How can a binder grip a surface where small and greasy side chains lie among charged ones? The target, a putative DNA-binding transcriptional regulator from Alphaproteobacteria, poses this problem across a patch of helices and loops. Nothing here has been measured: the structures and all effects on binding are a model's predictions.

Target: MTDFGQRLIQAAQEAVAIARGEAEAGSYVLHRPLVIDMRAIREALGLTQDAFAARYRVPLETVRNLEQGRAQPDPAMQAYLTVISREPEIVRRVLETA

Starting nanobody: EVQLVESGGGLVQAGGSLRLSCVASGITISGDRLAWYRQPPGNERDWVATIYRTETRYADSVKGRFTVSRDNAKNTLYLQMNSLEPEDTATYYCWDLYNLIWGQGTLVTVSS

Predicted structure:
């Protein structure tokens, strides 16, 4: 299991634990990094790696490394990719007007 | 208790049809961008279809044979699979891009 896959499982397990018993979890998840499937997000949006990189201003080599498991996204990148996955059109519009 | 559960998989002869269901519990998936993926035995997971609002997209390999739809009242995503081929044999997963949650998968086996 890749480091990315392990973090995905861990994030899902944490969400379930919190939903079941927040009192027992306390501040359990305050600084847990988000785990994300880069290839799944990009393919579901219908974008090639090049198009994704250009549209969301992520270096192409970063996209490739994340999908091949050669790198792990830091918490800021995970948050950004989560925002893209949730609101891809809003992000696109914001970046085009900036 | 938050989960997506796929069902409707099974053994079917080539040329046949199946309808897969993905039922969400603990979250509401209406309005979310949703997708189907499949993982053939011994291979990587492949994108199949995406639905967002009225917009649908399909992988070239399934275009014209598969239809993705949703029933918001039942909190359910569907994949209608027609003209099935042995190459469609895979475990099928649904995914909610908003909540970043995968289902557990349902196995589809297409015999020749």
């Amino acid at each position: 299991m890749t480091d990315f896959g392990q973090r995905l499982i861990q994030a899902a397990q944490e969400a379930v634990a919190i939903a079941r018993g927040e009192a027992e979890a306390g501040s359990y998840v305050l600084h847990r990094p988000l785990v994300i499937d880069m290839r799944a997000i990009r393919e579901a949006l219908g974008l090639t790696q090049d198009a994704f990189a250009a549209r969301y201003r992520v270096p192409l080599e970063t996209v490739r490394n994340l999908e091949q498991g050669r790198a792990q996204p830091d918490p800021a990148m995970q948050a950004y990719l989560t925002v893209i996955s949730r609101e891809p059109e809003i992000v696109r519009r914001v970046l085009e007007t900036a | 208790e938050v989960q997506l559960v796929e069902s409707g998989g099974g053994l079917v002869q080539a040329g046949g049809s199946l309808r897969l269901s993905c039922v969400a519990s603990g979250i509401t998936i209406s309005g979310d961008r949703l997708a189907w993926y499949r993982q053939p035995p011994g291979n990587e997971r492949d994108w199949v279809a995406t639905i967002y609002r009225t917009e649908t997209r399909y992988a070239d390999s399934v275009k014209g044979r598969f239809t993705v739809s949703r029933d918001n009242a039942k909190n359910t995503l569907y994949l209608q699979m027609n003209s099935l081929e042995p190459e469609d044999t895979a475990t099928y997963y649904c995914w909610d891009l908003y909540n970043l949650i995968w289902g557990q998968g349902t196995l589809v086996t297409v015999s020749s």

Numbering runs sequentially along each chain, without an antibody scheme. Binder framework residues Glu44 and Asp46 pair with target Arg39, and binder Arg45 with target Asp37. CDR2 hydrogen-bonds to the target backbone at Glu43 and Ala44, while CDR3 reaches from target Ala40 across to Arg86. Each mutant is built on the best design so far and compared with it.

What follows from W95M and Y98E in CDR3? The mutant ranks lower. Trp95 rests against target Ala40 and Ile41, whereas Met95 finds no lasting partner. Glu98 only grazes target Arg86, losing the backbone hydrogen bond of Tyr98. The binder shifts and its salt bridge to target Asp37 breaks, so the aromatic rings may help seat it.

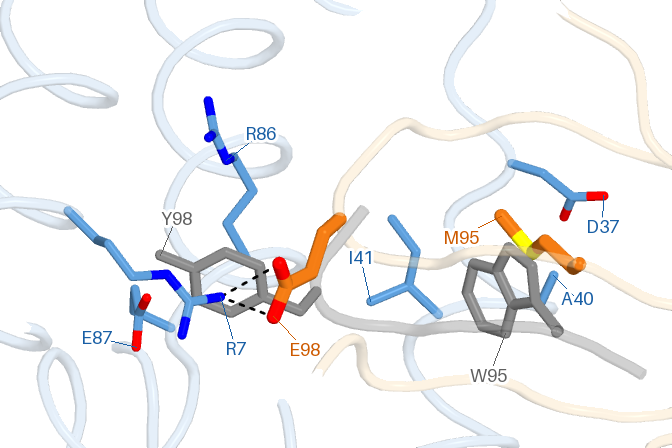
Y98E and W95M near target Ala40, Ile41 and Arg86, with old side chains gray, new ones orange and target residues blue. Here and below, any dashes link polar atoms that lie close in one sampled model; the discussion ignores those that don't recur across predictions.

How does CDR3 take W95R with L100S? This mutant scores far below the start, and the model cannot place it reliably. A charge replaces the ring beside target Ala40 and Ile41, and a small polar group replaces the leucine touching target Thr82. Both plausibly cost nonpolar contact.

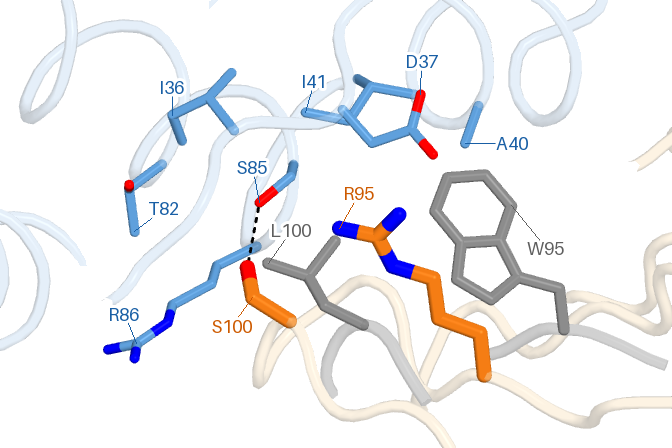
L100S and W95R near target Ala40, Ile41 and Thr82.

What about I29L and S30G in CDR1, with Y98R and L100I in CDR3? Binding is predicted to weaken greatly, with no dependable pose. The original CDR1 residues make no stable contact, so suspicion falls on putting a positive charge beside target Arg86 or reshaping the side chain against Thr82.

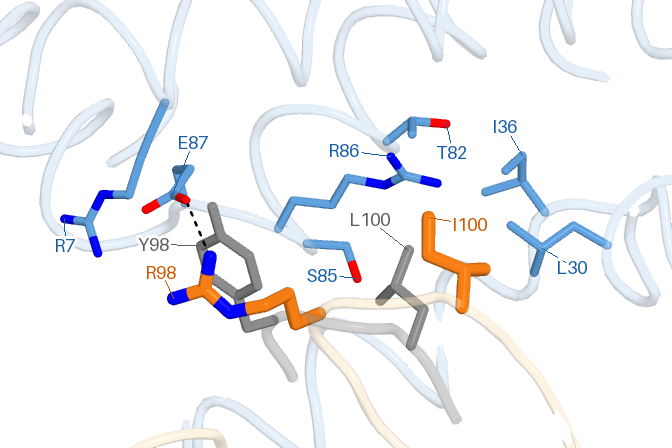
L100I and Y98R near target Thr82, Arg86 and Glu87.

How do A35P, R57E, L97Q and Y98V fare, spread over all three CDRs? The mutant ranks far lower and has no settled placement. Glutamate cannot donate the hydrogen bonds that binder Arg57 gives the target backbone, and glutamine brings polarity beside target Ala44. Losing the ring at 98 or adding proline could also matter.

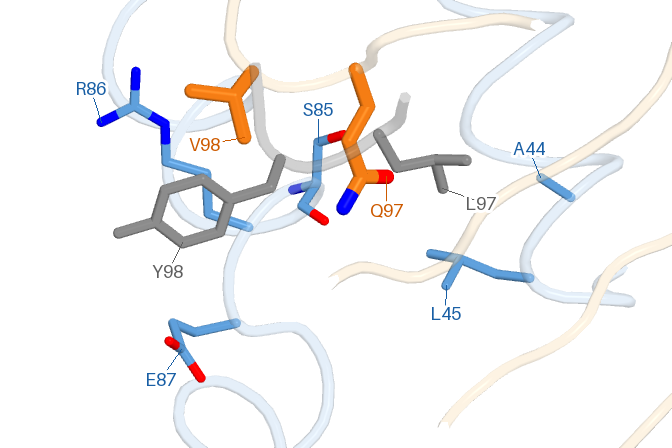
L97Q and Y98V laid onto the earlier pose, near target Ala44, Ser85 and Arg86.

What happens with W95H and L97M in CDR3? The mutant scores above the start and becomes the best design so far. His95 gives up tryptophan's contacts with target Ala40 and Ile41. Flexible Met97 keeps leucine's contact with target Ala44 and backbone hydrogen bond to Ser85, and also reaches Ile41 and Leu45. That wider reach is a tempting explanation, but this pair alone cannot assign credit.

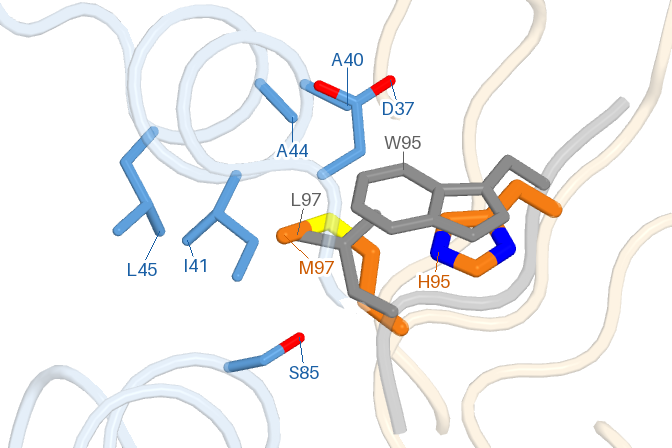
L97M and W95H near target Ala40, Ile41, Ala44 and Leu45.

Where do T56A and R57Q in CDR2, plus M97P and L100M in CDR3, lead? By the model, the mutant is far less likely to bind, and its position is uncertain. Proline restricts the backbone and lacks an amide hydrogen, which may upset the loop where it bonds to target Ser85. Gln57 may also fall short of target Ala44 and Leu45.

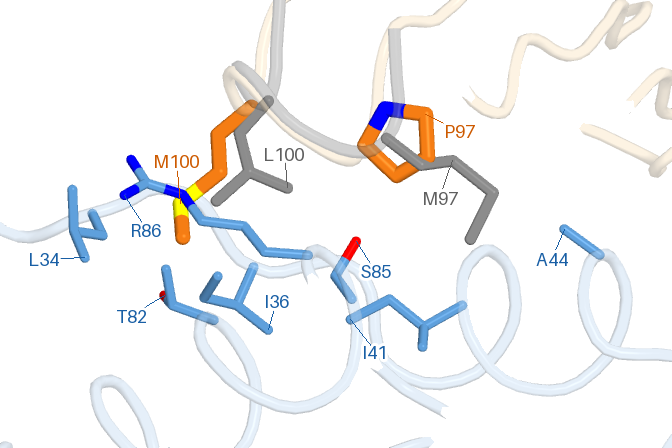
L100M and M97P laid onto the earlier pose, near target Ile41, Thr82 and Ser85.

What comes of S30D and G31D in CDR1, T56I in CDR2 and M97I in CDR3? The mutant ranks far lower, with no trustworthy pose. Of the replaced residues, only Met97 steadily touches the target. Isoleucine branches near the backbone and may fit poorly against target Ile41 and Ala44, though the aspartates could instead disturb CDR1.

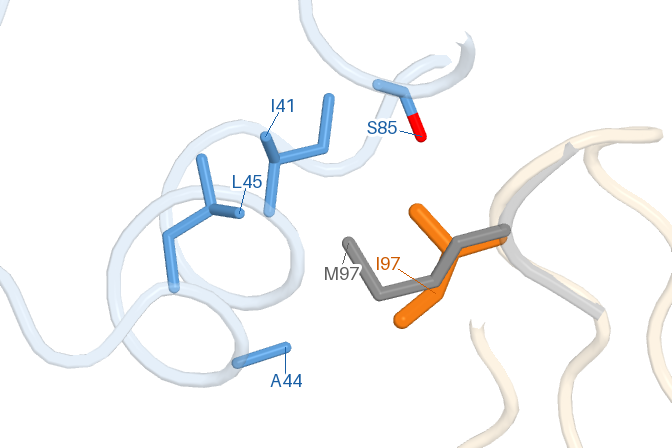
M97I laid onto the earlier pose, near target Ile41, Ala44 and Leu45.

How does the binder respond to T50G, R57L, Y98F and L100K? Predicted binding weakens sharply, and no clear arrangement emerges. The CDR2 edits remove the side chains that hydrogen-bond to the backbone of target Ala44. In CDR3, Lys100 puts a charge where leucine meets target Thr82. Either change could outweigh the modest loss of a hydroxyl at 98.

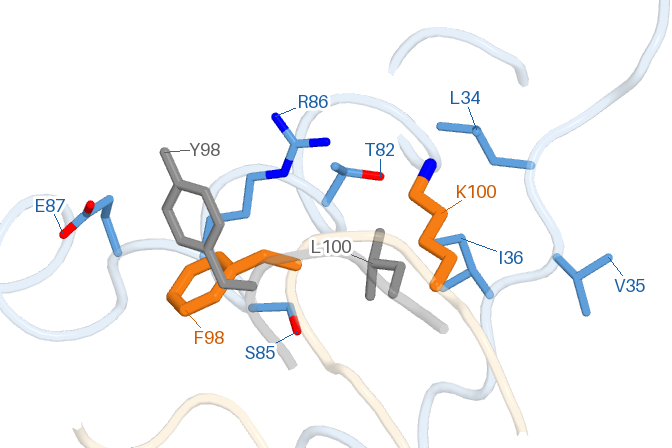
L100K and Y98F laid onto the earlier pose, near target Thr82, Arg86 and Glu87.

What if R57K keeps the charge and Y98W keeps a ring? The mutant scores below the best design so far. Trp98 retains tyrosine's hold on target Arg86, though not Glu87, while Lys57 loses arginine's contacts with target Ala44 and Leu45. Binder Met97 also leaves Leu45, as binder Arg33 gains target Pro88. Arginine's reach and hydrogen-bonding geometry may matter beyond its charge.

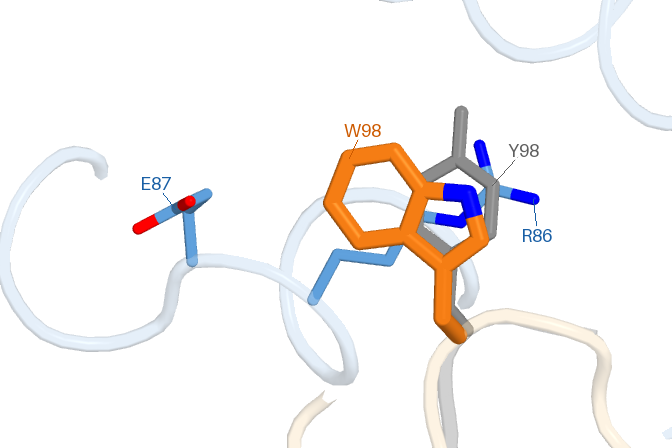
Y98W near target Arg86 and Glu87, with the old binder laid onto the new pose.

What do R33F, T50S, R57K and L100R do together? The mutant ranks lower. In a shifted pose, Phe33 in CDR1 extends beyond target Leu45 to Ala44, Ser85 and Pro88. Ser50 keeps its hydrogen bond to target Ala44, but Lys57 does not. Arg100 trades target Thr82 for Ile36 and sits near the like charge of Arg86, and binder Met97 loses its bond to Ser85. Repulsion and lost hydrogen bonds may outweigh the added contact.

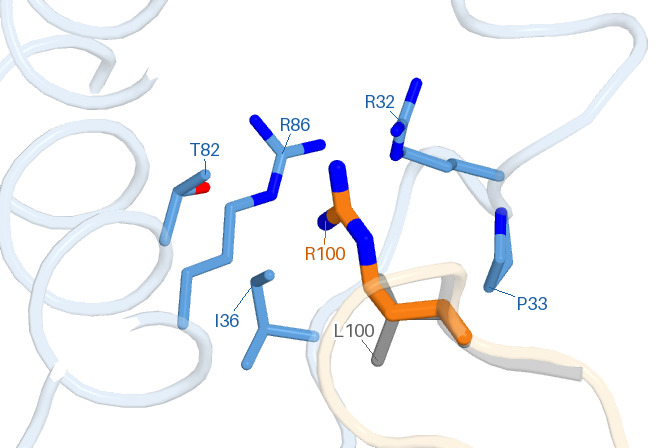
L100R near target Ile36, Thr82 and Arg86, with the old binder laid onto the new pose.

And Y98D with L100P in CDR3? This mutant is far less likely to bind, by the model, which finds no convincing pose. Aspartate might seem a partner for target Arg86, but it lacks the broad ring that lies against that residue. Proline may also bend the loop away from target Thr82.

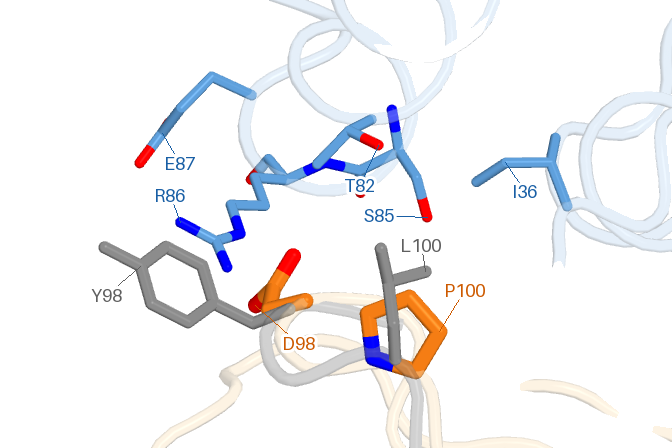
L100P and Y98D laid onto the earlier pose, near target Thr82, Arg86 and Glu87.

What is the effect of R33Y in CDR1 with M97G, Y98H and L100Y in CDR3? The mutant scores far below the best design so far and cannot be placed with confidence. Glycine removes the side chain covering target Ile41, Ala44 and Leu45 and probably loosens the loop, although the new rings may share the blame.

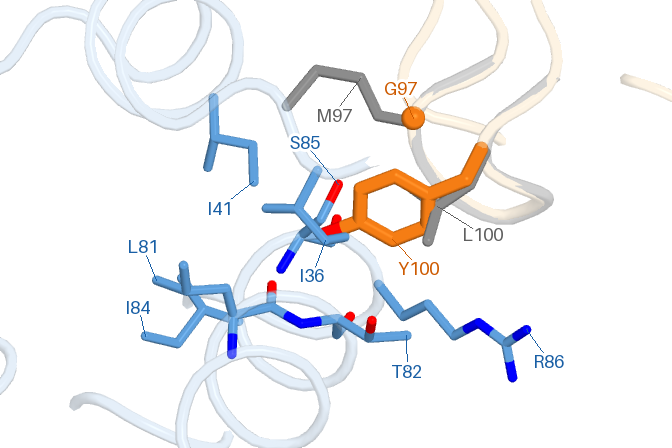
L100Y and M97G laid onto the earlier pose, near target Ile36, Ile41, Thr82 and Ser85.

How does a mutant with R33D, T50I, R57M and M97F compare? It ranks far lower, with its pose unresolved. All these positions face target Ala44 or Leu45. Ile50 and Met57 cannot donate side-chain hydrogen bonds, Asp33 reverses a charge, and rigid Phe97 may crowd the patch.

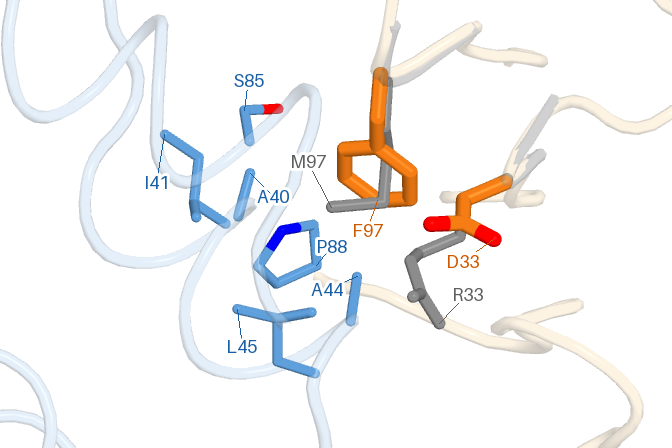
M97F and R33D laid onto the earlier pose, near target Ile41, Ala44, Leu45 and Pro88.

What does M97L do alone? It is predicted to strengthen binding and is carried forward. Leu97 lets go of target Leu45 but keeps Ile41, Ala44 and the backbone bond to Ser85. In the framework, Trp47 gains a backbone hydrogen bond to target Glu43 and Trp102 meets target Asp37, suggesting better seating. The design now differs from the start only by W95H, so histidine is favored in this setting, for reasons its contacts do not explain.

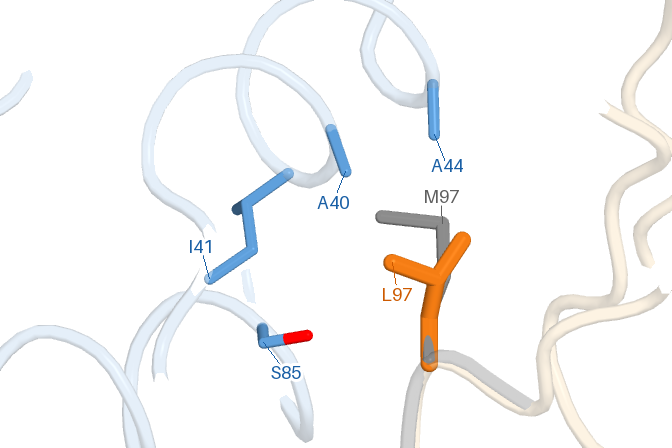
M97L near target Ile41, Ala44 and Ser85, with the old binder laid onto the new pose.

What about Y98R by itself? The mutant ranks lower. Arg98 keeps the backbone bond and contact with target Arg86 and adds a salt bridge to Glu87, but it brings positive charge close to Arg86. The framework loses its newly gained contacts and its salt bridge to target Asp37. The added ion pair apparently cannot repay those costs.

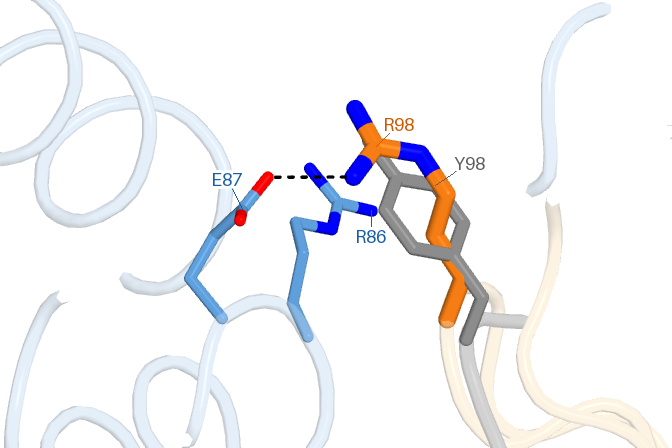
Y98R beside target Arg86 and Glu87.

How does CDR3 fare with H95W, L97M, N99Q and L100H? The mutant ranks higher, and all its edits are kept. Unlike histidine, Trp95 covers target Ala40, Ile41 and Ala44. Met97 touches target Ile41, Leu45 and Ser85 without leucine's backbone bond, and Gln99 brushes Leu34, where asparagine has no steady partner. Leu100 lies against target Leu34 and Thr82, whereas His100 nestles among Leu34, Ile36 and Ile41 and hydrogen-bonds to Ser85. This broader coverage may offset framework losses, including the bridge from binder Asp46 to target Arg39, but no single edit can claim the gain.

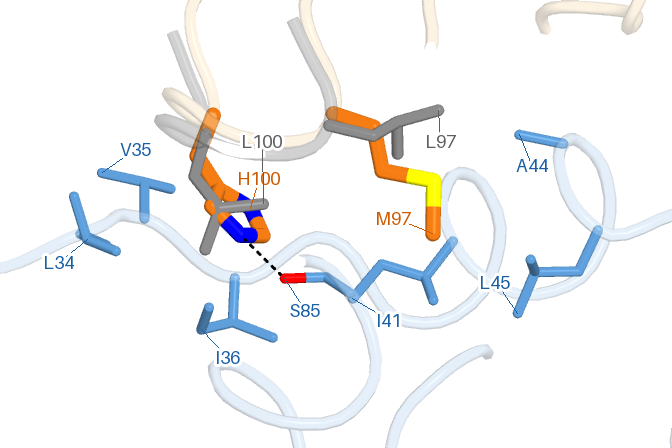
L100H and L97M near target Leu34, Ile36, Ile41, Leu45 and Ser85.

That mutant is the best design overall. It carries L97M, N99Q and L100H relative to the start, ranks far higher than the start, and has a confidently predicted interface.

Final sequence: EVQLVESGGGLVQAGGSLRLSCVASGITISGDRLAWYRQPPGNERDWVATIYRTETRYADSVKGRFTVSRDNAKNTLYLQMNSLEPEDTATYYCWDMYQHIWGQGTLVTVSS

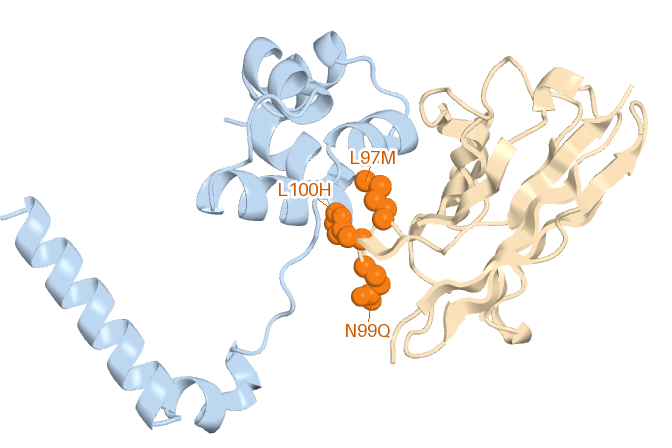
The final complex, with the target pale blue, the binder pale orange and the side chains changed by L97M, N99Q and L100H as orange spheres.

For this target, the predictions favor nonpolar cover over Ala40, Ile41, Ala44 and Leu45, edged with hydrogen bonds. Binder position 97 suits leucine or methionine: leucine does better alongside His95, while the best combination joins Met97 with Trp95, Gln99 and His100. At 100, histidine offers both a ring for the target's nonpolar residues and a polar partner for Ser85. Binder Tyr98 remains the preferred neighbor of target Arg86. In CDR2, the favored designs keep the donors Thr50 and Arg57 facing the target backbone around Ala44, and their framework charges pair with target Asp37 and Arg39.

The predictions disfavor arginine at 98. Less certainly, because the edits come in groups, they also argue against acids at 98, arginine or lysine at 100, proline or glycine at CDR3 contact positions, and replacing Arg57. A new contact is worth weighing against whatever it displaces elsewhere in the interface.